The target is an Smr domain-containing protein from Chloroflexota.

Target sequence: MRQPAGGSQSSSAANHPSPGIELDLRGQRADDALDTLDTYLERAYLAGLPWVRIIHGKGTGKLRQVVRDALRQHPHVLSFEAGKPAEGGDGVTVAKLRT

Starting nanobody, numbered sequentially rather than by an antibody scheme: QVQLVESGGGLVQAGDSLRLSCAASGRTISKDTMGWFRQALGKEREFVAVIIPNGDHTYYTDSVKGRFTISRDNAKNTVYLQMNSLKPEDTAVYYCARNPDIWNPHFSLDDEYDYWGQGTQVTVSS

Modelled complex:
């Protein structure tokens, strides 16, 4: 479980507390990861985040593909791409959210 | 045409606190992504912290989480880095930087920032 940045993360302008800009799904089973992701994306959308980072790891690529398939069809996701090499590369997906 | 000036650095003992300031002039930075980076002697510049407009969302590199807090005072057009529980490995020149594109998720990459301060030295002795 990844801690929120800075020991506290807040959105003073929103009625919906921020869930943080990064979600770490590594080590989760695909069905658990998808449930976590959906809940996270709803909270991030309501908090007004313009984008989020999803850490799924490289591994065999199965979790990565499951996550990206979910992002492709998610109503709050505008687009997504792999992280740049310095940011985790193919082990990270960055999703731009509808606002 | 924004100018950024860092201040508040100095020599301190391990465990001490410092607050760095980054005063901006030339334009308002209240709608910009603002970051702190640091460069230790002989090392590449590395990401420390970021504050994103619209709700002041923040993110920190792992080595400073729980010890450093980035904040912003829009009335003073200034960004701060509160550094608590300082360690010798925090010794570096600290830079603030500006990225005007809030849609740019690559906040930890220094080449995504278009304006940089000249830096302030923080030295932490054991």
């Amino acid at each position: 479980m990844r801690q929120p940045a800075g020991g506290s993360q807040s959105s003073s302008a929103a009625n919906h507390p921020s869930p943080g800009i990064e979600l770490d799904l590594r080590g989760q089973r695909a069905d658990d990861a998808l449930d976590t992701l959906d809940t996270y994306l709803e909270r991030a959308y309501l908090a007004g985040l313009p984008w989020v980072r999803i850490i799924h790891g490289k591994g065999t690529g199965k979790l990565r593909q499951v996550v990206r398939d979910a992002l492709r069809q998610h109503p709050h996701v505008l687009s997504f791409e792999a992280g740049k090499p310095a940011e985790g590369g193919d082990g990270v997906t960055v999703a731009k959210l509808r606002t | 045409q924004v100018q950024l000036v860092e201040s508040g650095g100095g020599l301190v003992q391990a465990g001490d606190s410092l607050r760095l300031s980054c005063a901006a002039s030339g334009r308002t930075i209240s709608k910009d992504t603002m970051g702190w980076f640091r460069q230790a002697l002989g090392k590449e510049r590395e990401f420390v912290a970021v504050i994103i407009p619209n709700g002041d969302h923040t993110y920190y590199t792992d080595s400073v989480k729980g010890r450093f807090t980035i904040s912003r005072d829009n009335a003073k057009n200034t960004v701060y880095l509160q550094m608590n529980s300082l360690k010798p490995e925090d010794t570096a020149v600290y830079y603030c930087a500006r990225n005007p594109d809030i849609w740019n998720p690559h906040f930890s990459l220094d080449d995504e920032y278009d304006y940089w301060g000249q830096g302030t030295q923080v030295t932490v002795s054991s």

All structures and outcomes here are computed, not measured.

The first round makes Ile52→Leu in the binder's CDR2, where isoleucine rests against Ile21 and Trp51 of the target. The mutation likely leaves binding neither tighter nor looser, and the starting design stands. Leucine keeps Trp51 and exchanges Ile21 for Pro50, suggesting that either aliphatic shape suits this hydrophobic patch.

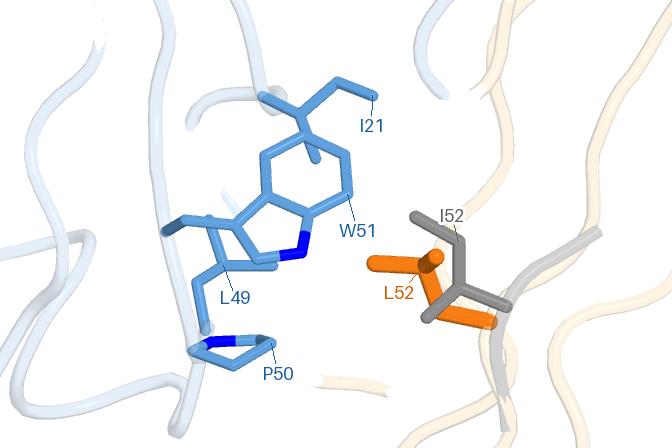
Ile52→Leu beside target Ile21, Leu49, Pro50 and Trp51, with the old side chain gray, the new one orange and target residues blue. In every panel, a dashed line is a polar contact in that particular model; a bond that most other predictions lack is treated as absent in the text.

The second round combines Thr28→Ser in CDR1, His57→Val in CDR2 and Glu112→Asp in CDR3. Thr28 has no lasting contact, His57 hydrogen-bonds to target Ser18 and leans on Leu49, and Glu112 forms a salt bridge with target Lys84. The variant shows a large gain in predicted affinity and becomes the best design so far. The binder shifts: Val57 meets target Ile21, while Ser28 and Asp112 make no stable contact. Binder Tyr59 leaves Ile21 and gains a hydrogen bond to target Arg53, and binder Phe107 leaves Trp51. Valine plausibly suits its nonpolar neighbor, but no single mutation can be credited.

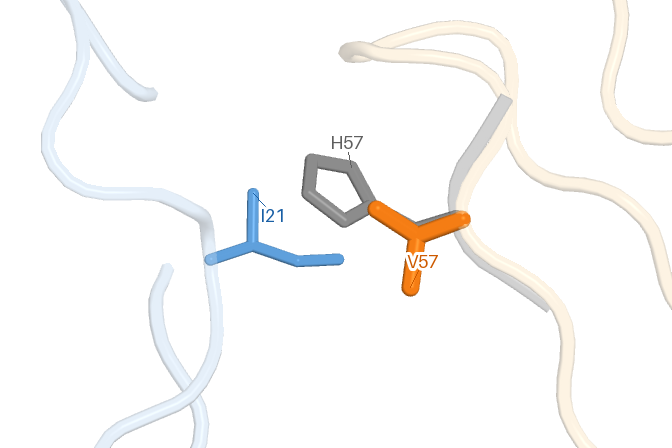
His57→Val beside target Ile21.

The third round tries Ile102→Tyr in CDR3, at a residue whose backbone hydrogen-bonds to target Trp51. Against the best design so far, the prediction is far worse, and the mutation is dropped. No reliable binding arrangement emerges. Since the original bond needs no particular side chain, the aromatic ring may instead disturb the loop's shape.

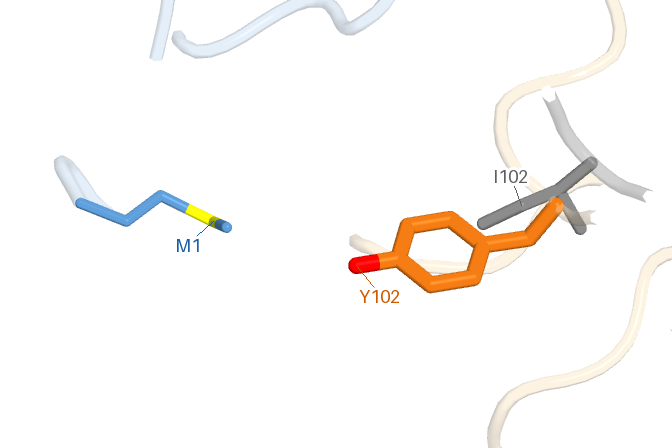
Ile102→Tyr with target Met1.

The fourth round pairs His106→Val with Phe107→Arg in CDR3. His106 hydrogen-bonds to target Glu81 and Glu87 and touches Lys84; Phe107 lies against target Arg53 and Glu87, bonding to the latter through its backbone. The pair likely makes a far looser binder and is discarded. The model cannot place it with confidence. Valine cannot reproduce histidine's side-chain hydrogen bonds, and arginine could be repelled by Arg53, so either may be responsible.

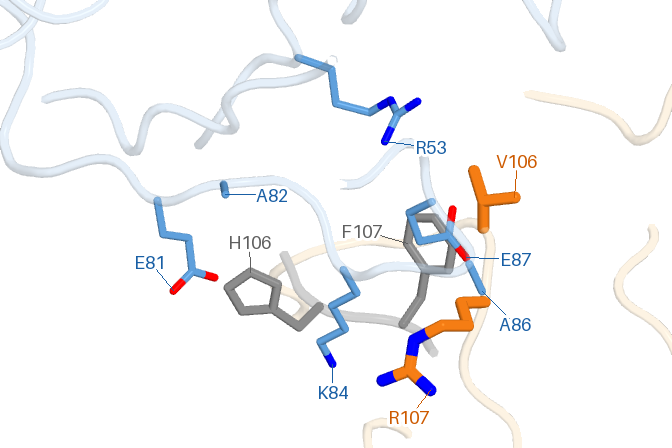
His106→Val and Phe107→Arg among target Arg53, Glu81, Lys84 and Glu87.

The fifth round makes Thr33→Ile, at a CDR1 position with no regular target contact. The variant shows a large loss of predicted affinity and is not kept. Isoleucine makes no stable contact either, but binder Tyr59 loses its hydrogen bond to target Glu22, which suggests an indirect effect.

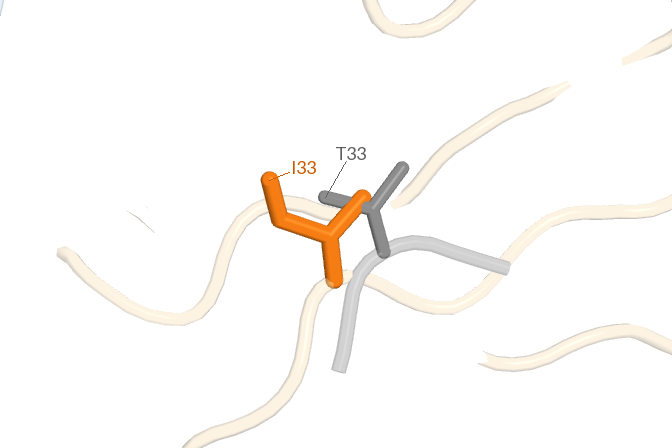
Thr33→Ile, with no target residue near enough to draw.

The sixth round joins Thr33→Ile to Ile52→Leu, changing both that noncontacting threonine and the isoleucine lying on target Ile21 and Trp51. The prediction is worse than for the best design so far, which stays. Ile33 still lacks a partner, and Leu52 retains only Trp51. The loss is milder than with Ile33 alone, hinting that the two positions influence each other.

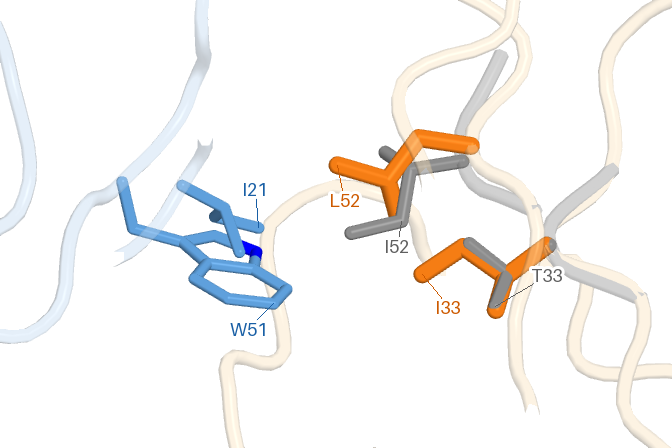
Thr33→Ile and Ile52→Leu with target Ile21 and Trp51.

The seventh round tests Ser108→Asn in CDR3. Serine sits against target Glu87 and hydrogen-bonds to it through both backbone and side chain. The mutation likely makes a much looser binder and is rejected. No dependable complex is found. Asparagine is also polar, so the site probably depends on the short reach of serine's hydroxyl.

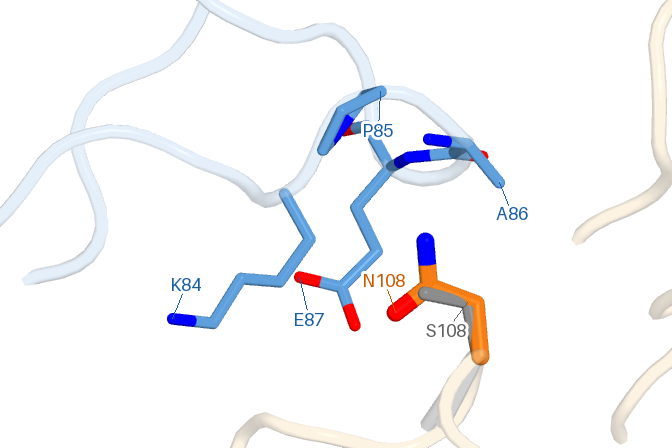
Ser108→Asn near target Lys84, Pro85, Ala86 and Glu87.

The eighth round combines His106→Gly and Ser108→Leu, replacing residues that both hydrogen-bond to target Glu87, with histidine also bonding to Glu81. Predicted affinity falls sharply, and neither is retained. The binder's placement is uncertain. Neither replacement offers a side-chain donor, which probably leaves these acidic residues poorly matched.

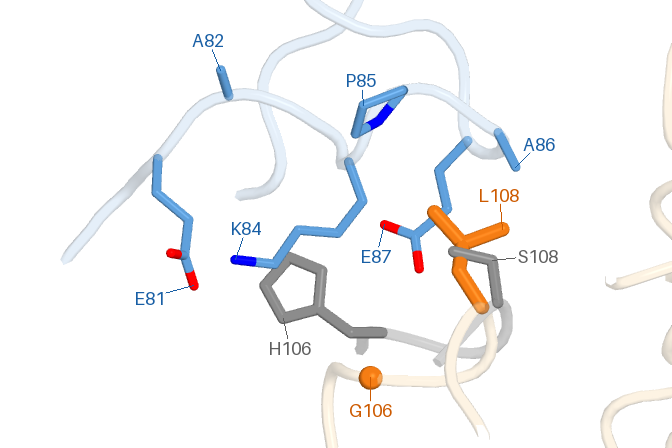
His106→Gly and Ser108→Leu near target Glu81, Lys84 and Glu87.

The ninth round pairs Tyr59→His in CDR2 with Ser108→Asn. Tyr59 both lies against and hydrogen-bonds to target Glu22 and Arg53, while Ser108 holds Glu87. The variant is predicted to bind less well, leaving the best design so far unchanged. The binder shifts, with His59 touching target Ile21 and Glu22 and Asn108 bonding to Arg53. Binder Phe107 leaves Glu87 for Ile21 and Trp51. These new contacts apparently do not repay the lost bonds to the glutamates.

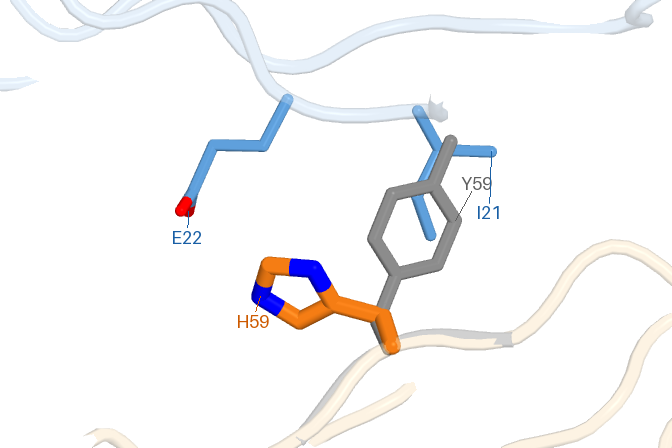
Tyr59→His beside target Ile21 and Glu22.

The tenth round makes Tyr59→Ser and Ser108→Lys, again changing the partner of target Glu22 and Arg53 and a partner of Glu87. They likely make a far looser binder and are set aside. The model settles on no trustworthy arrangement. Serine may be too short to replace tyrosine, and lysine, although opposite in charge to Glu87, may be too long.

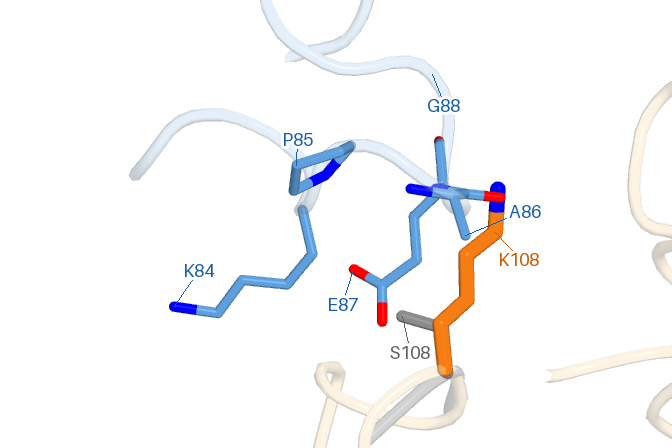
Ser108→Lys near target Lys84, Ala86, Glu87 and Gly88.

The eleventh round tries Ile102→Thr with Ser108→Gly, at residues whose backbones bond to target Trp51 and Glu87, respectively. The variant shows a large predicted loss of affinity and is abandoned. Its position on the target is unresolved. Glycine removes the hydroxyl and adds flexibility, while threonine reduces hydrophobic bulk; either could unsettle CDR3.

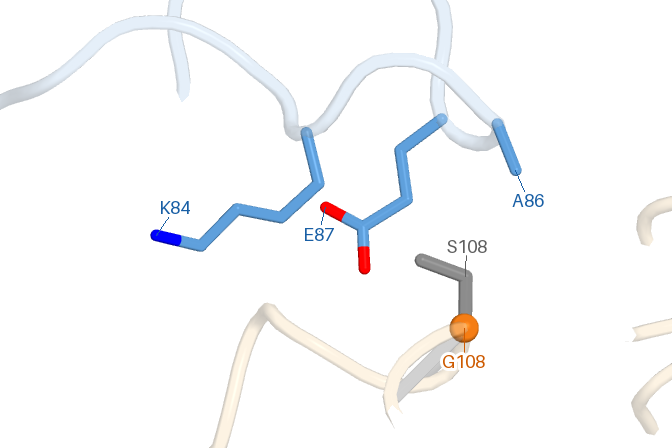
Ser108→Gly near target Lys84, Ala86 and Glu87.

The twelfth round combines Thr33→Ile with Asn99→Gln in CDR3, where neither original residue regularly touches the target. The prediction is better, and this becomes the best design so far. The binder shifts, bringing Ile33 onto target Trp51 and Val57 onto Glu22. Binder Asn54 gains a backbone-to-backbone hydrogen bond with target Ile21, although Asp112 now lies near the like-charged Glu87. Gln99 makes no lasting contact, yet it alone distinguishes this variant from that of the fifth round. It may therefore reshape the loops so that isoleucine can reach the tryptophan.

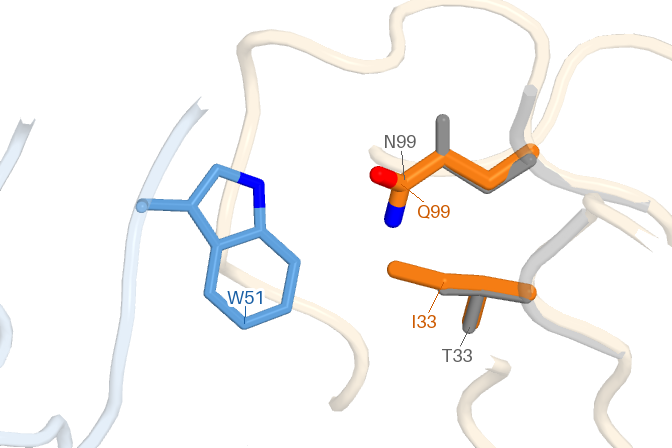
Thr33→Ile and Asn99→Gln with target Trp51.

The thirteenth round introduces His106→Pro and Ser108→Asp, replacing the residues that hydrogen-bond to target Glu87 and, for histidine, Glu81. The pair likely makes a much looser binder and is not adopted. No credible complex results. Proline cannot donate hydrogen bonds and aspartate adds negative charge beside Glu87, both plausible penalties.

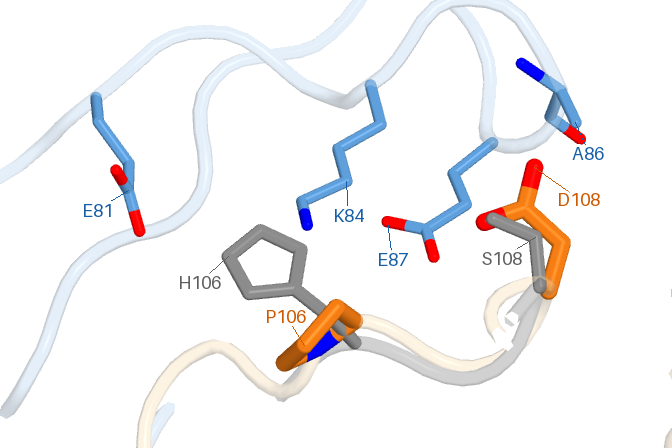
His106→Pro and Ser108→Asp near target Glu81, Lys84 and Glu87.

The fourteenth round makes Asn54→Ala in CDR2, with Arg98→Val and Ser108→Pro in CDR3. Asn54 bonds to the backbone of target Ile21 and touches Ile21 and Leu49, Arg98 has no regular contact, and Ser108 holds Glu87. Predicted affinity drops, and the set is discarded. In the shifted complex, Ala54 only grazes target Gly48, Leu49 and Pro50, Val98 has no partner, and Pro108 rests on Arg53. Binder Ile33 loses Trp51, and His106 loses its bond to Glu81. The loss of hydrogen bonds from both loops is a likely cause.

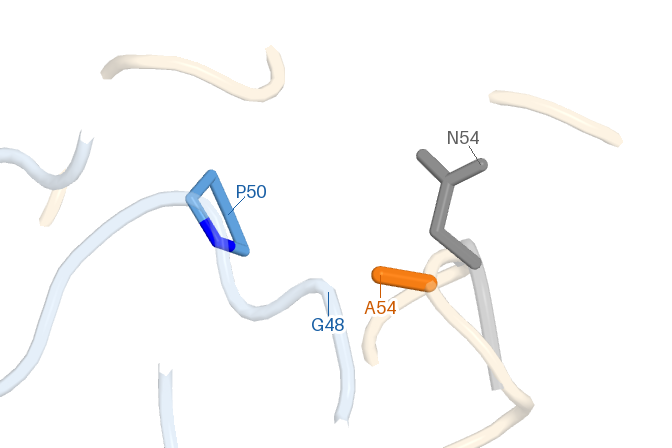
Asn54→Ala beside target Gly48 and Pro50.

The fifteenth round pairs Asn54→Leu, at that same contact with target Ile21 and Leu49, with Tyr115→Ile, at a CDR3 residue lacking a stable contact. The prediction is far worse, so the best design so far stands. The variant cannot be confidently positioned. Leucine might disfavor the backbone geometry that asparagine allows, but an indirect effect of Ile115 is also possible.

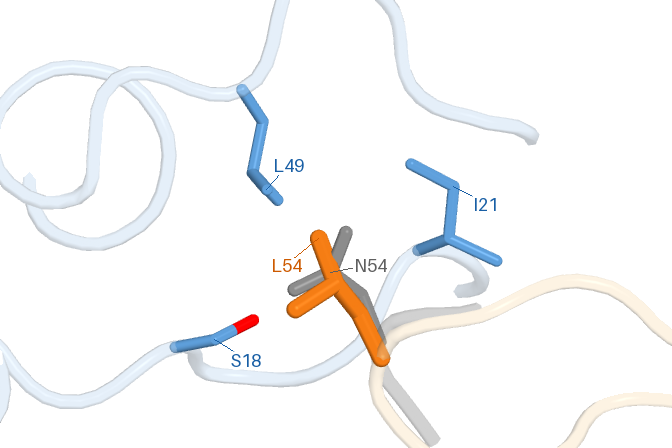
Asn54→Leu near target Ser18, Ile21 and Leu49.

The sixteenth round tests Phe107→Ile, where phenylalanine lies against target Glu87 and bonds to it through the backbone. The mutation likely makes a looser binder and is dropped. Isoleucine moves to target Trp51 as the binder shifts. Binder Ile33 loses that tryptophan, and Asn54 trades its bond with Ile21 for one with the backbone of Gly48. The aromatic ring seems to help hold the arrangement that serves all three loops.

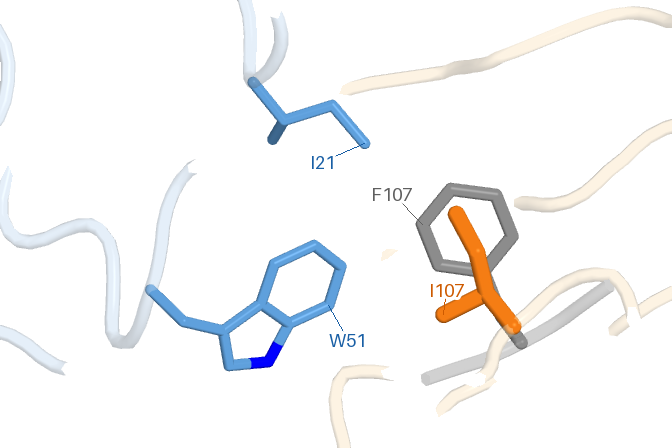
Phe107→Ile with target Ile21 and Trp51.

The seventeenth round combines Pro105→Trp and His106→Pro in CDR3. Pro105 nestles against target Trp51 and Val94, while His106 bonds to Glu81 and Glu87. The variant shows a large loss of predicted affinity and is rejected. No convincing placement is found. Tryptophan may crowd a site suited to proline's compact ring, though losing histidine's bonds could be enough.

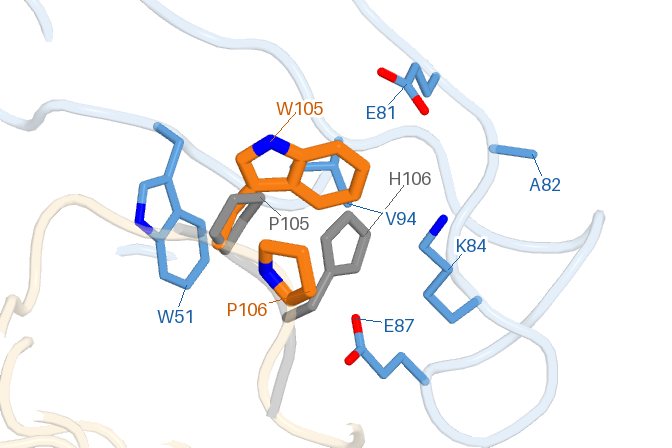
Pro105→Trp and His106→Pro among target Trp51, Glu81, Glu87 and Val94.

The eighteenth round makes Pro100→Phe, at a CDR3 position without a lasting target contact. The variant is predicted to bind better and becomes the best design so far. Phenylalanine has no stable partner on the target either, so the contacts do not explain the gain. A change in the loop's flexibility or internal packing is possible.

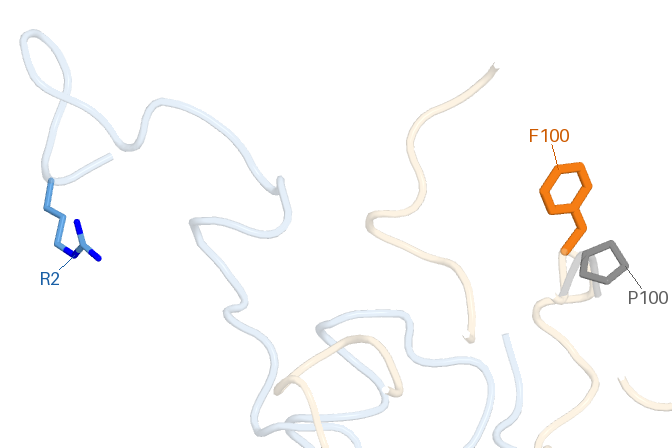
Pro100→Phe with target Arg2.

The nineteenth round pairs Tyr59→Leu with Asp112→Tyr. Tyr59 bonds to target Glu22 and Arg53, and Asp112 now forms a salt bridge with target Lys84 while remaining near Glu87. The pair likely makes a far looser binder and is not kept. The model gives no reliable complex. Leucine lacks tyrosine's hydroxyl and Tyr112 lacks aspartate's charge, so either lost interaction could matter.

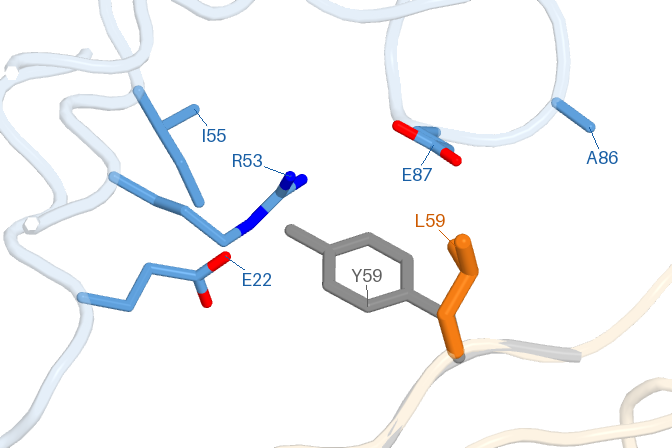
Tyr59→Leu near target Glu22, Arg53 and Ile55.

The best design overall is that of the eighteenth round, carrying Thr28→Ser, Thr33→Ile, His57→Val, Asn99→Gln, Pro100→Phe and Glu112→Asp. Its interface is modelled with confidence, and it is predicted to bind far better than the starting nanobody.

Final sequence: QVQLVESGGGLVQAGDSLRLSCAASGRSISKDIMGWFRQALGKEREFVAVIIPNGDVTYYTDSVKGRFTISRDNAKNTVYLQMNSLKPEDTAVYYCARQFDIWNPHFSLDDDYDYWGQGTQVTVSS

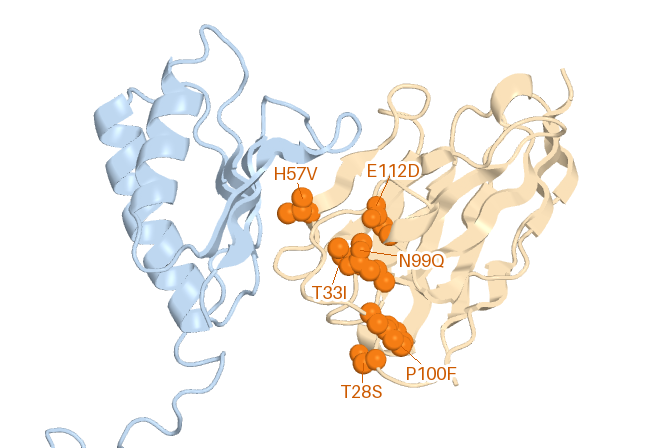
The final complex, with the target pale blue, the binder pale orange and side chains that differ from the start as orange spheres.

The predictions favor a binder that covers the target's hydrophobic patch at Ile21 and Trp51 while hydrogen-bonding to the charged residues nearby. Aliphatic side chains at binder positions 33, 52 and 57 and the compact Pro105 provide the cover, with Trp103 resting on target Pro50 and Thr99. Ile33 is favored only alongside Gln99, and Phe100 helps without a steady contact. Binder Asn54 and Ile102 supply backbone bonds to target Ile21 and Trp51.

Among the charged residues, the predictions favor binder Tyr59 spanning target Glu22 and Arg53, and an acidic residue at 112 facing Lys84. Target Glu87 is best served by a run of histidine, phenylalanine and serine at binder positions 106 to 108, with the histidine also reaching Glu81. The changes to avoid are tyrosine at 102, isoleucine at 107, and those that strip the hydrogen-bonding groups from 59, 106 or 108 or lengthen the serine. Every variant altering these last three positions is predicted to bind worse, although most carry other mutations that may share the blame.